Editing a nanobody against a YugN-like family protein

The surface this nanobody covers on the YugN-like family protein is a set of strands carrying aromatic and charged side chains, together with a neighbouring loop that presents phenylalanine, proline and histidine. Every structure and binding effect described here is computed rather than measured.

Target sequence: MIIENSGLIGLQSELHHLDDAADKVGFVRWQWEYYRATYDLKLTDRTTSSDYFLRLNTRAVEGKLESAHAVLNIEAVYIGRATFPHGLDYESPIPKHILEAAEQKLQQLKSLLA

Starting nanobody: QVQLVESGGGLVQAGGSLRLSCAVSGRIGSIETVGWFRQAPGKEREFVAGIYVPFGTTYVADSAKGRFTISRDNAKNSVYLQMDSLKPEDTALYYCAAGLPLESPSTRKDGQEVYWGQGTQVTVSS

Backbone model:
């Protein structure tokens, strides 16, 4: 599921500031390219024991992800269910209480980046 | 391009143990999921256990819960399946699989984003 109304898309932050703010909310940064990283937050549906991951896609617009002063742009926000072997399933419905929790986490992150 | 090579299969008596290994090479830093599937003769391939790499969360199928443990050794670029209390119904060809992140969440998943090993045979005798 694409989340278009978070108010985070297009925000830019230095890596150290984004890492600190994201960590306080419960995001974990993962990098698989030189200039791209994701920030993932796990949300568990207790009724089904399914895990959903709220993901921020980011890209360095200044510097490299090796530098704490690199400037990252938040390009997109997604939520998906963990599946194997394909990874996150973005097509399956998101339970309402999981989506509400995701929106609360996004607003918390936005306030820390303000 | 990711290559996966399974090892550690063999013949074991019921109640016994085996440890499967999956050596991972190539673009290993881009792996989002890694895990084990199995296929018995005449049956469909089924999930056994997996790791969601960004968070390090492990998942085990109900049929293997409490008996199988998945782990990863980043220094050796290897994924392990420890199989304890083996049963004859665990007899299958075991495959390692790795999934890579999608470029876009609107892209449907297909086999092009997943890499499979050739498999290692596990046979559990009664």
């Amino acid at each position: 599921m694409i989340i278009e109304n978070s108010g985070l898309i297009g925000l830019q932050s230095e890596l150290h500031h984004l890492d600190d703010a994201a960590d306080k909310v419960g995001f974990v940064r993962w990098q698989w390219e030189y200039y791209r990283a994701t920030y993932d937050l796990k949300l568990t549906d207790r009724t089904t024991s399914s895990d959903y991951f709220l993901r921020l896609n980011t890209r360095a617009v200044e510097g490299k992800l090796e530098s704490a002063h690199a400037v990252l742009n938040i390009e997109a926000v997604y939520i998906g269910r963990a599946t194997f072997p394909h990874g996150l399933d973005y097509e399956s419905p998101i339970p309402k209480h999981i989506l509400e929790a995701a929106e609360q986490k996004l607003q918390q992150l936005k306030s820390l980046l303000a | 391009q990711v290559q996966l090579v399974e090892s550690g299969g063999g013949l074991v008596q019921a109640g016994g143990s085996l440890r499967l290994s999956c050596a991972v090479s190539g673009r290993i830093g881009s792996i989002e999921t890694v895990g084990w599937f199995r296929q018995a003769p005449g049956k469909e391939r089924e999930f056994v256990a997996g790791i969601y790499v960004p968070f390090g969360t492990t998942y085990v199928a109900d049929s293997a819960k409490g008996r199988f443990t998945i782990s990863r050794d980043n220094a050796k670029n290897s994924v392990y399946l420890q199989m304890d209390s083996l049963k004859p119904e665990d007899t299958a060809l075991y495959y390692c699989a790795a999934g890579l992140p999608l470029e876009s969440p609107s892209t449907r998943k297909d086999g092009q984003e997943v890499y499979w090993g050739q498999g290692t045979q596990v046979t559990v005798s009664s």

Numbering runs sequentially along each chain, without an antibody scheme. Residues belong to the nanobody unless labelled as the target's. Each mutant is made from, and compared with, the best design so far, called the parent sequence.

With E32P and R108Y, the parent sequence is predicted to remain by far the better binder. In CDR1, proline still touches target W30 but cannot replace the glutamate's salt bridge to target R55. Position 108 in CDR3 has no stable contact either way. The nanobody shifts on the target, and E103 loses its salt bridge to target R36.

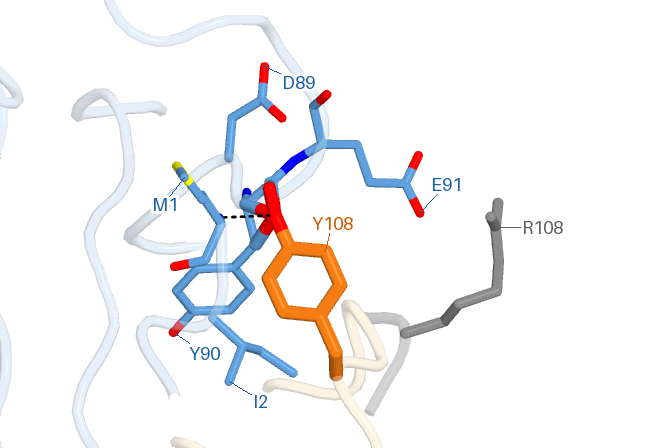
R108Y near target I2 and Y90, with the old binder laid onto the new pose (old side chain gray, new orange, target residues blue). The close-ups each come from a single predicted structure, whose polar contacts are dashed; the discussion ignores those that don't recur across predictions.

What E32W and P105L produce is much weaker predicted binding. Tryptophan reaches target D40, F53, G87 and L88, but the salt bridge goes, as do the hydrogen bonds from Y52 in CDR2 to target D40 and R55. In CDR3, leucine keeps target I2 and lets go of target Y78 and Y90. The large ring may be gaining its contacts at Y52's expense.

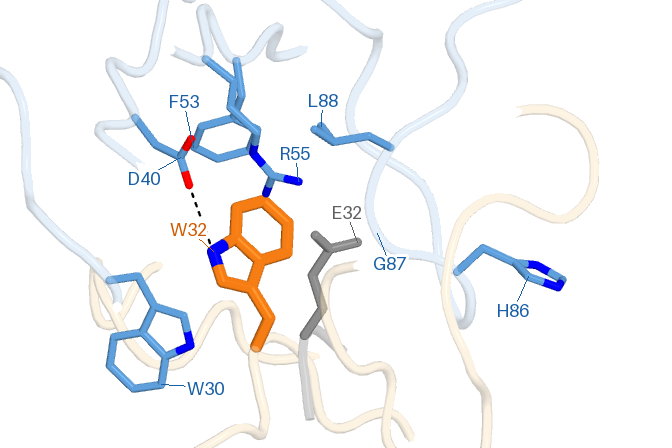
E32W among target W30, D40, F53 and R55.

If E32S and F55A are introduced, binding is expected to weaken sharply. Serine makes no lasting contact. In CDR2, F55 lies across target V28, D40, L41, K42 and F53, whereas alanine reaches only the last of these. Both edits give up contact surface, so either could be responsible.

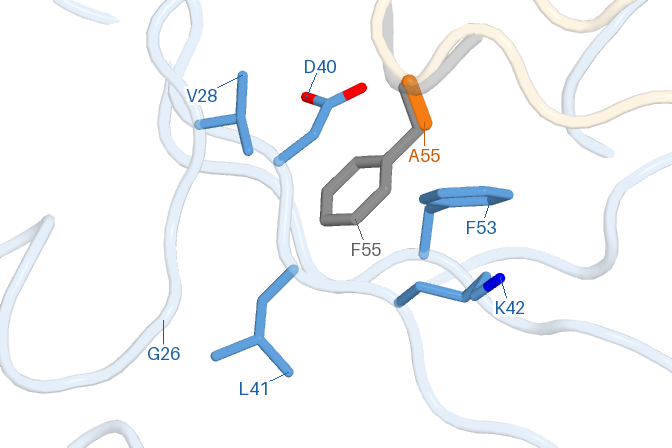
F55A beside target V28, D40, L41, K42 and F53.

If Y52T and V114K go ahead, the parent sequence is the far better binder in the prediction. The mutant cannot be placed reliably, so its contacts are unknown. Threonine is probably too short for the tyrosine's hydrogen bonds, and lysine puts a charge where the CDR3 valine rests against target P85 and H86.

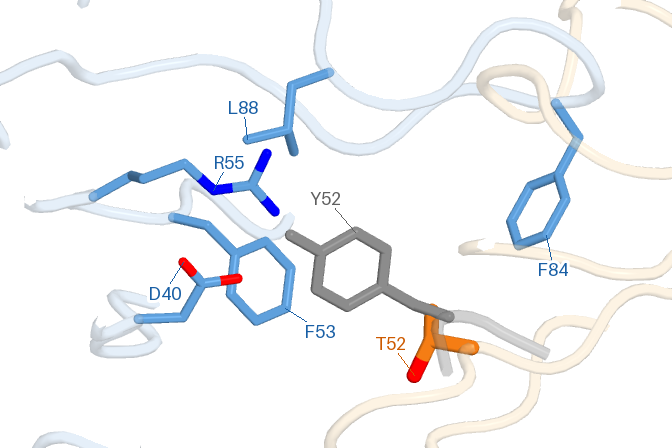
Y52T near target D40, F53 and R55, with the mutant laid onto the earlier design's pose.

E32Q and E103P produce tighter predicted binding. Glutamine stays against target W30 and holds target R55 by a hydrogen bond in place of the salt bridge. In CDR3, proline gives up the salt bridge to target R36 but removes a negative charge near target E33, lies against target W32 and makes a backbone hydrogen bond to target N57. Hydrogen bonds also appear from S30 to the backbone of target W32 and from the P105 backbone to target Y90. Less repulsion and a stiffer loop may both help, though neither edit is tested alone. Both enter the parent sequence.

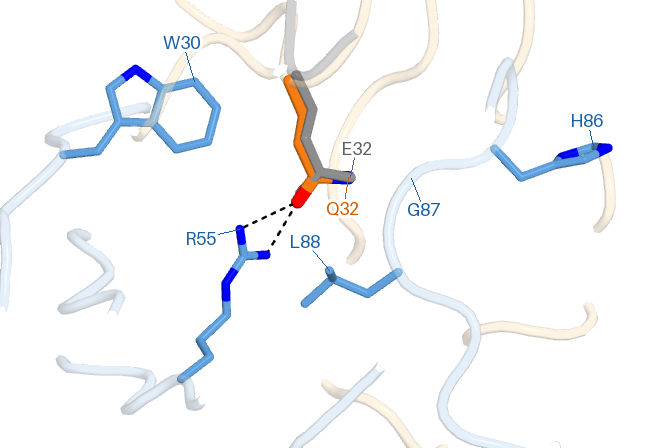
E32Q beside target W30 and R55.

If T33A and K109Y are introduced, binding is predicted to weaken. Alanine in CDR1 still touches target F84 but lacks the hydroxyl that bonds to the backbone of target P85. Tyrosine in CDR3 meets target H86 and D89, where lysine only grazes target E91, yet this apparently does not compensate.

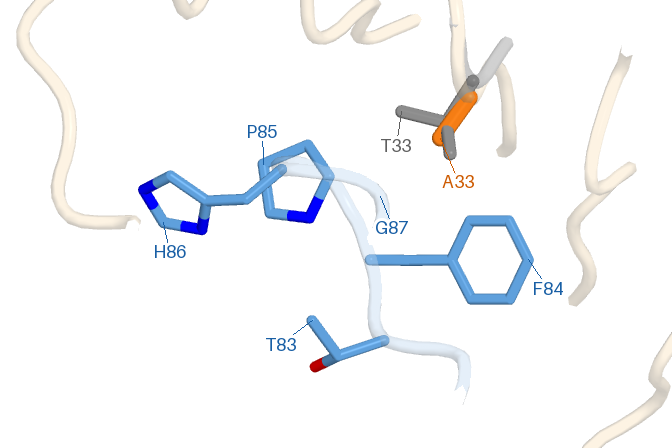
T33A beside target F84, P85 and H86.

Against L102D with R108L, the parent sequence is expected to bind better. Aspartate in CDR3 loses a glancing contact with target W32. Leucine at 108 settles against target I2, Y78 and Y90, while P105 loses target I2 and A76, suggesting that the two compete for one patch. The S30 hydrogen bond also disappears.

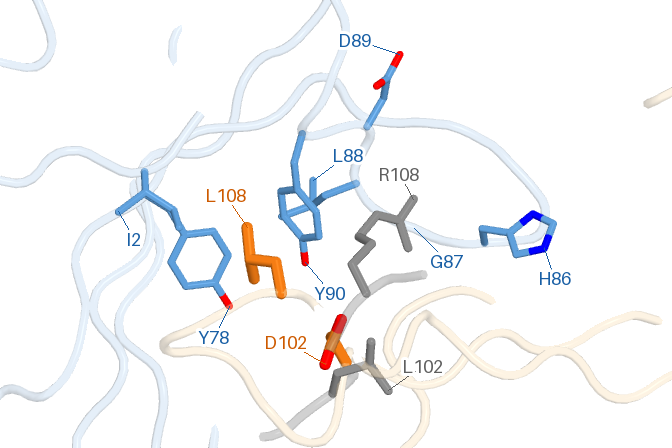
R108L and L102D, with target I2, Y78, H86 and Y90.

What G99W and V114N produce is far weaker modelled binding. Tryptophan in CDR3 covers target P85 and H86 and hydrogen bonds to the histidine, but asparagine abandons the valine's contacts there. T33 loses its hydrogen bond and framework F37 leaves target F84, so the added bulk may unseat this target loop.

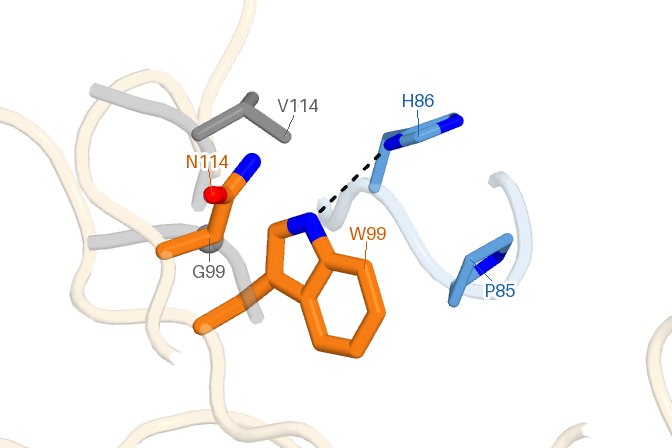
G99W and V114N beside target P85 and H86.

If G50W and V114M are introduced, predicted binding falls steeply. Tryptophan in CDR2 reaches target A82, T83 and F84, and methionine trades target H86 for target F84. Meanwhile Y59 loses target F84, P101 loses target W32 and the T33 hydrogen bond breaks. Crowding around the phenylalanine is a plausible cause.

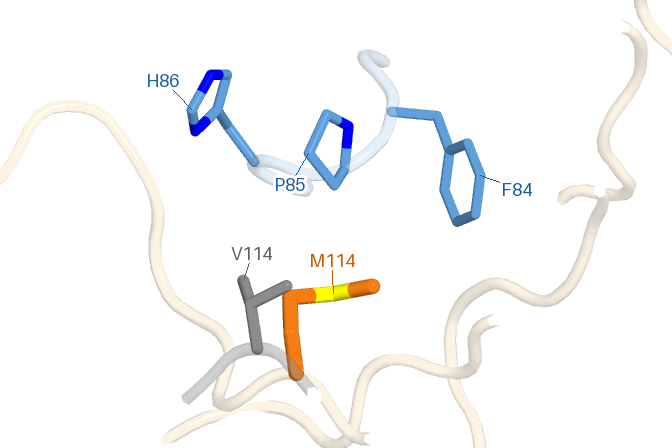
V114M beside target F84, P85 and H86.

If L102I and R108M go ahead, the parent sequence is predicted to bind much better. Isoleucine finds no stable partner, and methionine touches target I2. P105 loses target A76 and its backbone bond to target Y90, and the S30 bond goes too. Even a conservative edit at 102, paired with this one at 108, seems to disturb how CDR3 sits.

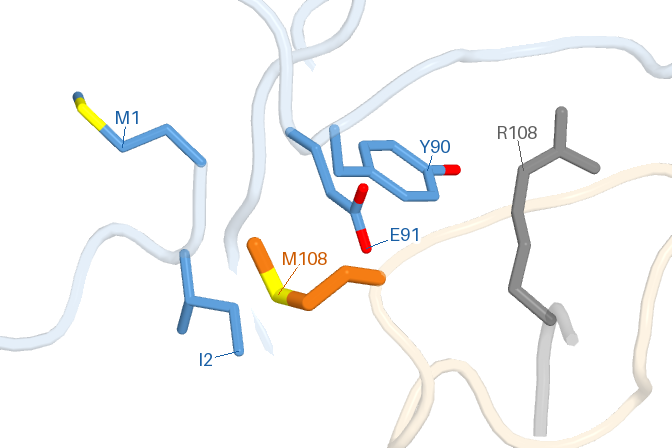
R108M near target I2 and Y90, with the old binder laid onto the new pose.

T33F and R108M produce much weaker computed binding. Phenylalanine spreads along the target loop from F84 to G87 but has no hydroxyl to offer its backbone. Methionine now leans on target Y90, and P105 again loses its bond to that residue and its contact with target A76. The repeat hints that R108M causes those losses.

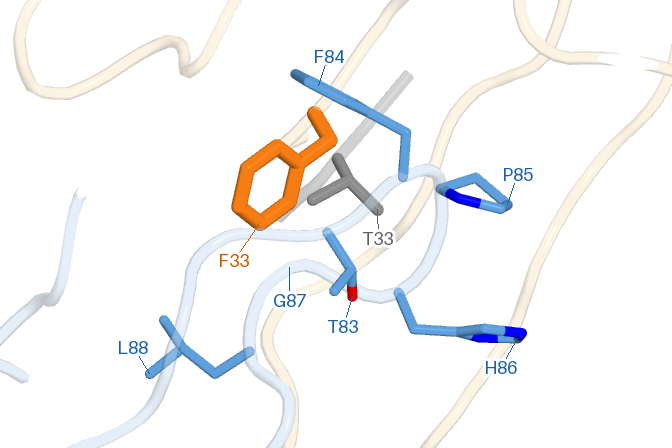
T33F along target F84, P85, H86 and G87.

If S30V and Q32Y are introduced into CDR1, binding is expected to weaken greatly. Valine touches target W32 but cannot make the serine's hydrogen bond. The new tyrosine bonds to target D40 and R55, while Y52 loses those partners and moves to target A82, T83 and F84. As with tryptophan, an aromatic at 32 appears to displace Y52.

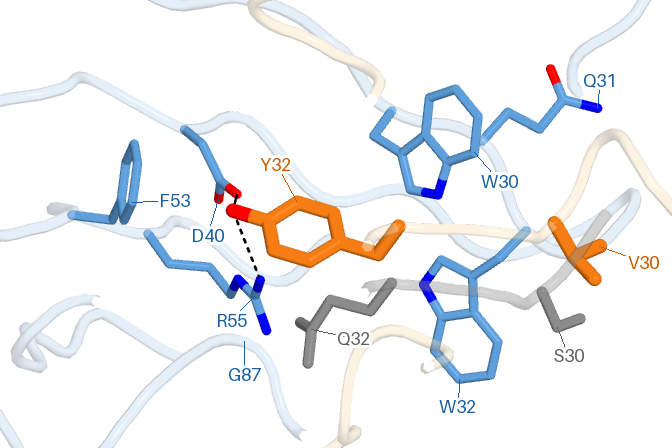
Q32Y and S30V, with target W30, W32, D40 and R55.

If G99K and P101I go ahead, the parent sequence is predicted to be outperformed. Lysine lies along target H86 and G87, where glycine only brushes target P85, and isoleucine keeps the proline's contacts with target W30 and W32. V53 gains target W30, P54 gains target D40 and the G111 backbone bonds to target H86, although T33 loses its hydrogen bond and V114 loses target H86. A flexible chain may fit at 99 more easily than tryptophan, but the credit cannot be divided. Both CDR3 edits join the parent sequence.

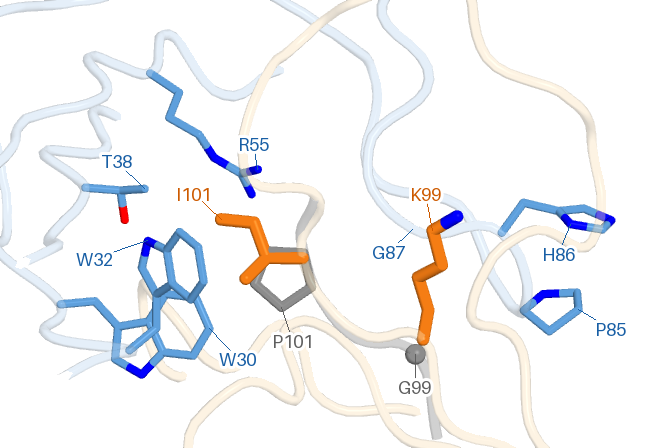
P101I and G99K, with target W30, W32, H86 and G87.

What T33L and P54I produce is far weaker predicted binding. Leucine keeps target F84 and swaps target G87 for target P85, while isoleucine in CDR2 retains the proline's partners, target W30 and D40. The damage seems indirect, since F37 leaves target F84 and Y52 loses its bonds to target D40 and R55.

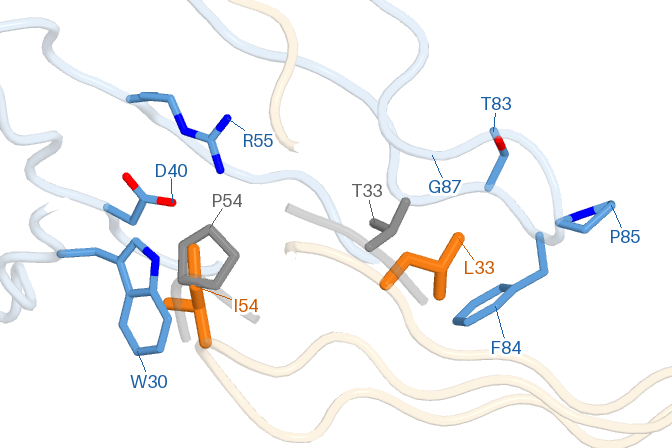
T33L and P54I, with target W30, D40, F84 and P85.

If S106L and D110S are introduced into CDR3, predicted binding stays about the same. Leucine gains target I2, and serine drops a marginal contact with target H86. V114 regains that histidine, but G111 loses its bond to it and P103 leaves target W32. The changes appear to cancel, and the parent sequence is kept.

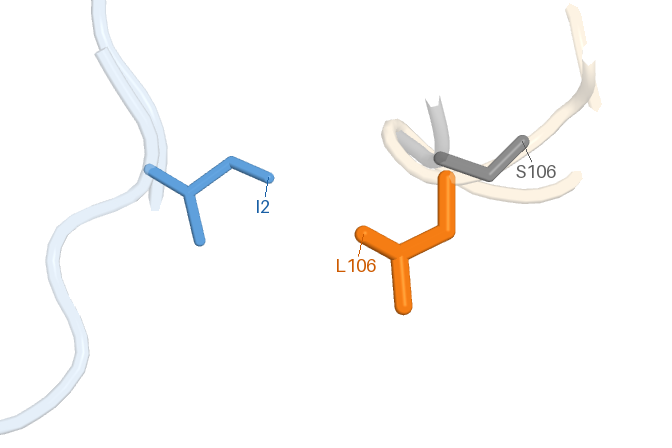
S106L beside target I2.

Against G29S with T33L, the parent sequence is by far the better predicted binder. Position 29 in CDR1 only skims the target either way. Leucine loses target G87, F37 again leaves target F84, P54 loses target D40 and Y59 no longer rests against target D51. With both T33L mutants faring badly, leucine is the likelier culprit, though it is never tested alone.

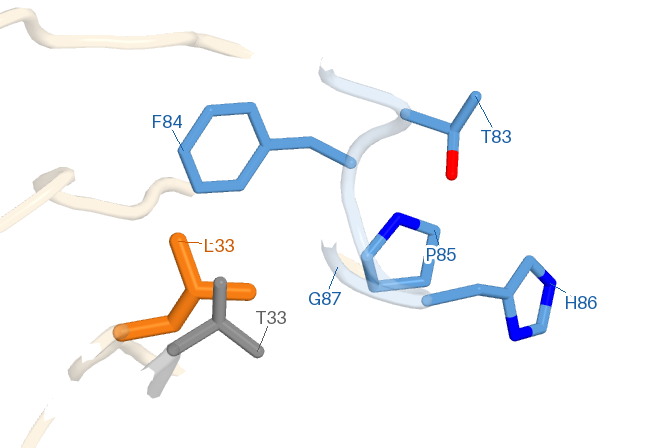
T33L beside target F84, P85 and G87.

The best design overall carries E32Q, G99K, P101I and E103P, and it is predicted to bind far better than the starting nanobody, with a confidently modelled interface.

Final sequence: QVQLVESGGGLVQAGGSLRLSCAVSGRIGSIQTVGWFRQAPGKEREFVAGIYVPFGTTYVADSAKGRFTISRDNAKNSVYLQMDSLKPEDTALYYCAAKLILPSPSTRKDGQEVYWGQGTQVTVSS

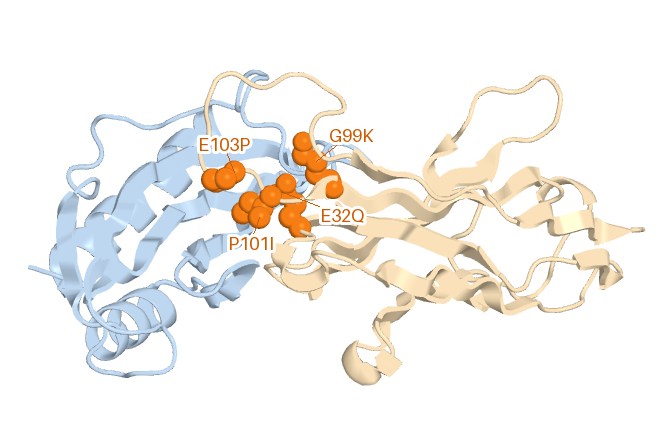
The whole final complex, with the target pale blue, the binder pale orange and side chains that differ from the start as orange spheres.

On the target's strands, the predictions favor aromatics in CDR2: Y52 to hydrogen bond with target D40 and R55, and F55 to cover the patch around target V28 and F53. They favor a modest polar side chain at 32, such as glutamine, that reaches target R55 without displacing Y52. Target W30 and W32 suit nonpolar partners, here V53, P54, I101 and P103, with S30 bonding to the target backbone and no acid at 103 to face target E33.

Around the target's F84 to G87 loop, the favored arrangement is a small threonine at 33, lysine at 99 and valine at 114, supported by the aromatics F37, F47, Y59 and W116. P105 covers target I2, A76, Y78 and Y90, with arginine retained at 108.

Since all edits come in pairs, the warnings are inferences: avoid aromatics at 32, larger residues at 33, tryptophan at 50 or 99, truncation of Y52 or F55, and hydrophobic replacements at 108. On this surface, a side chain that adds contacts while dislodging its neighbours usually goes with weaker predicted binding.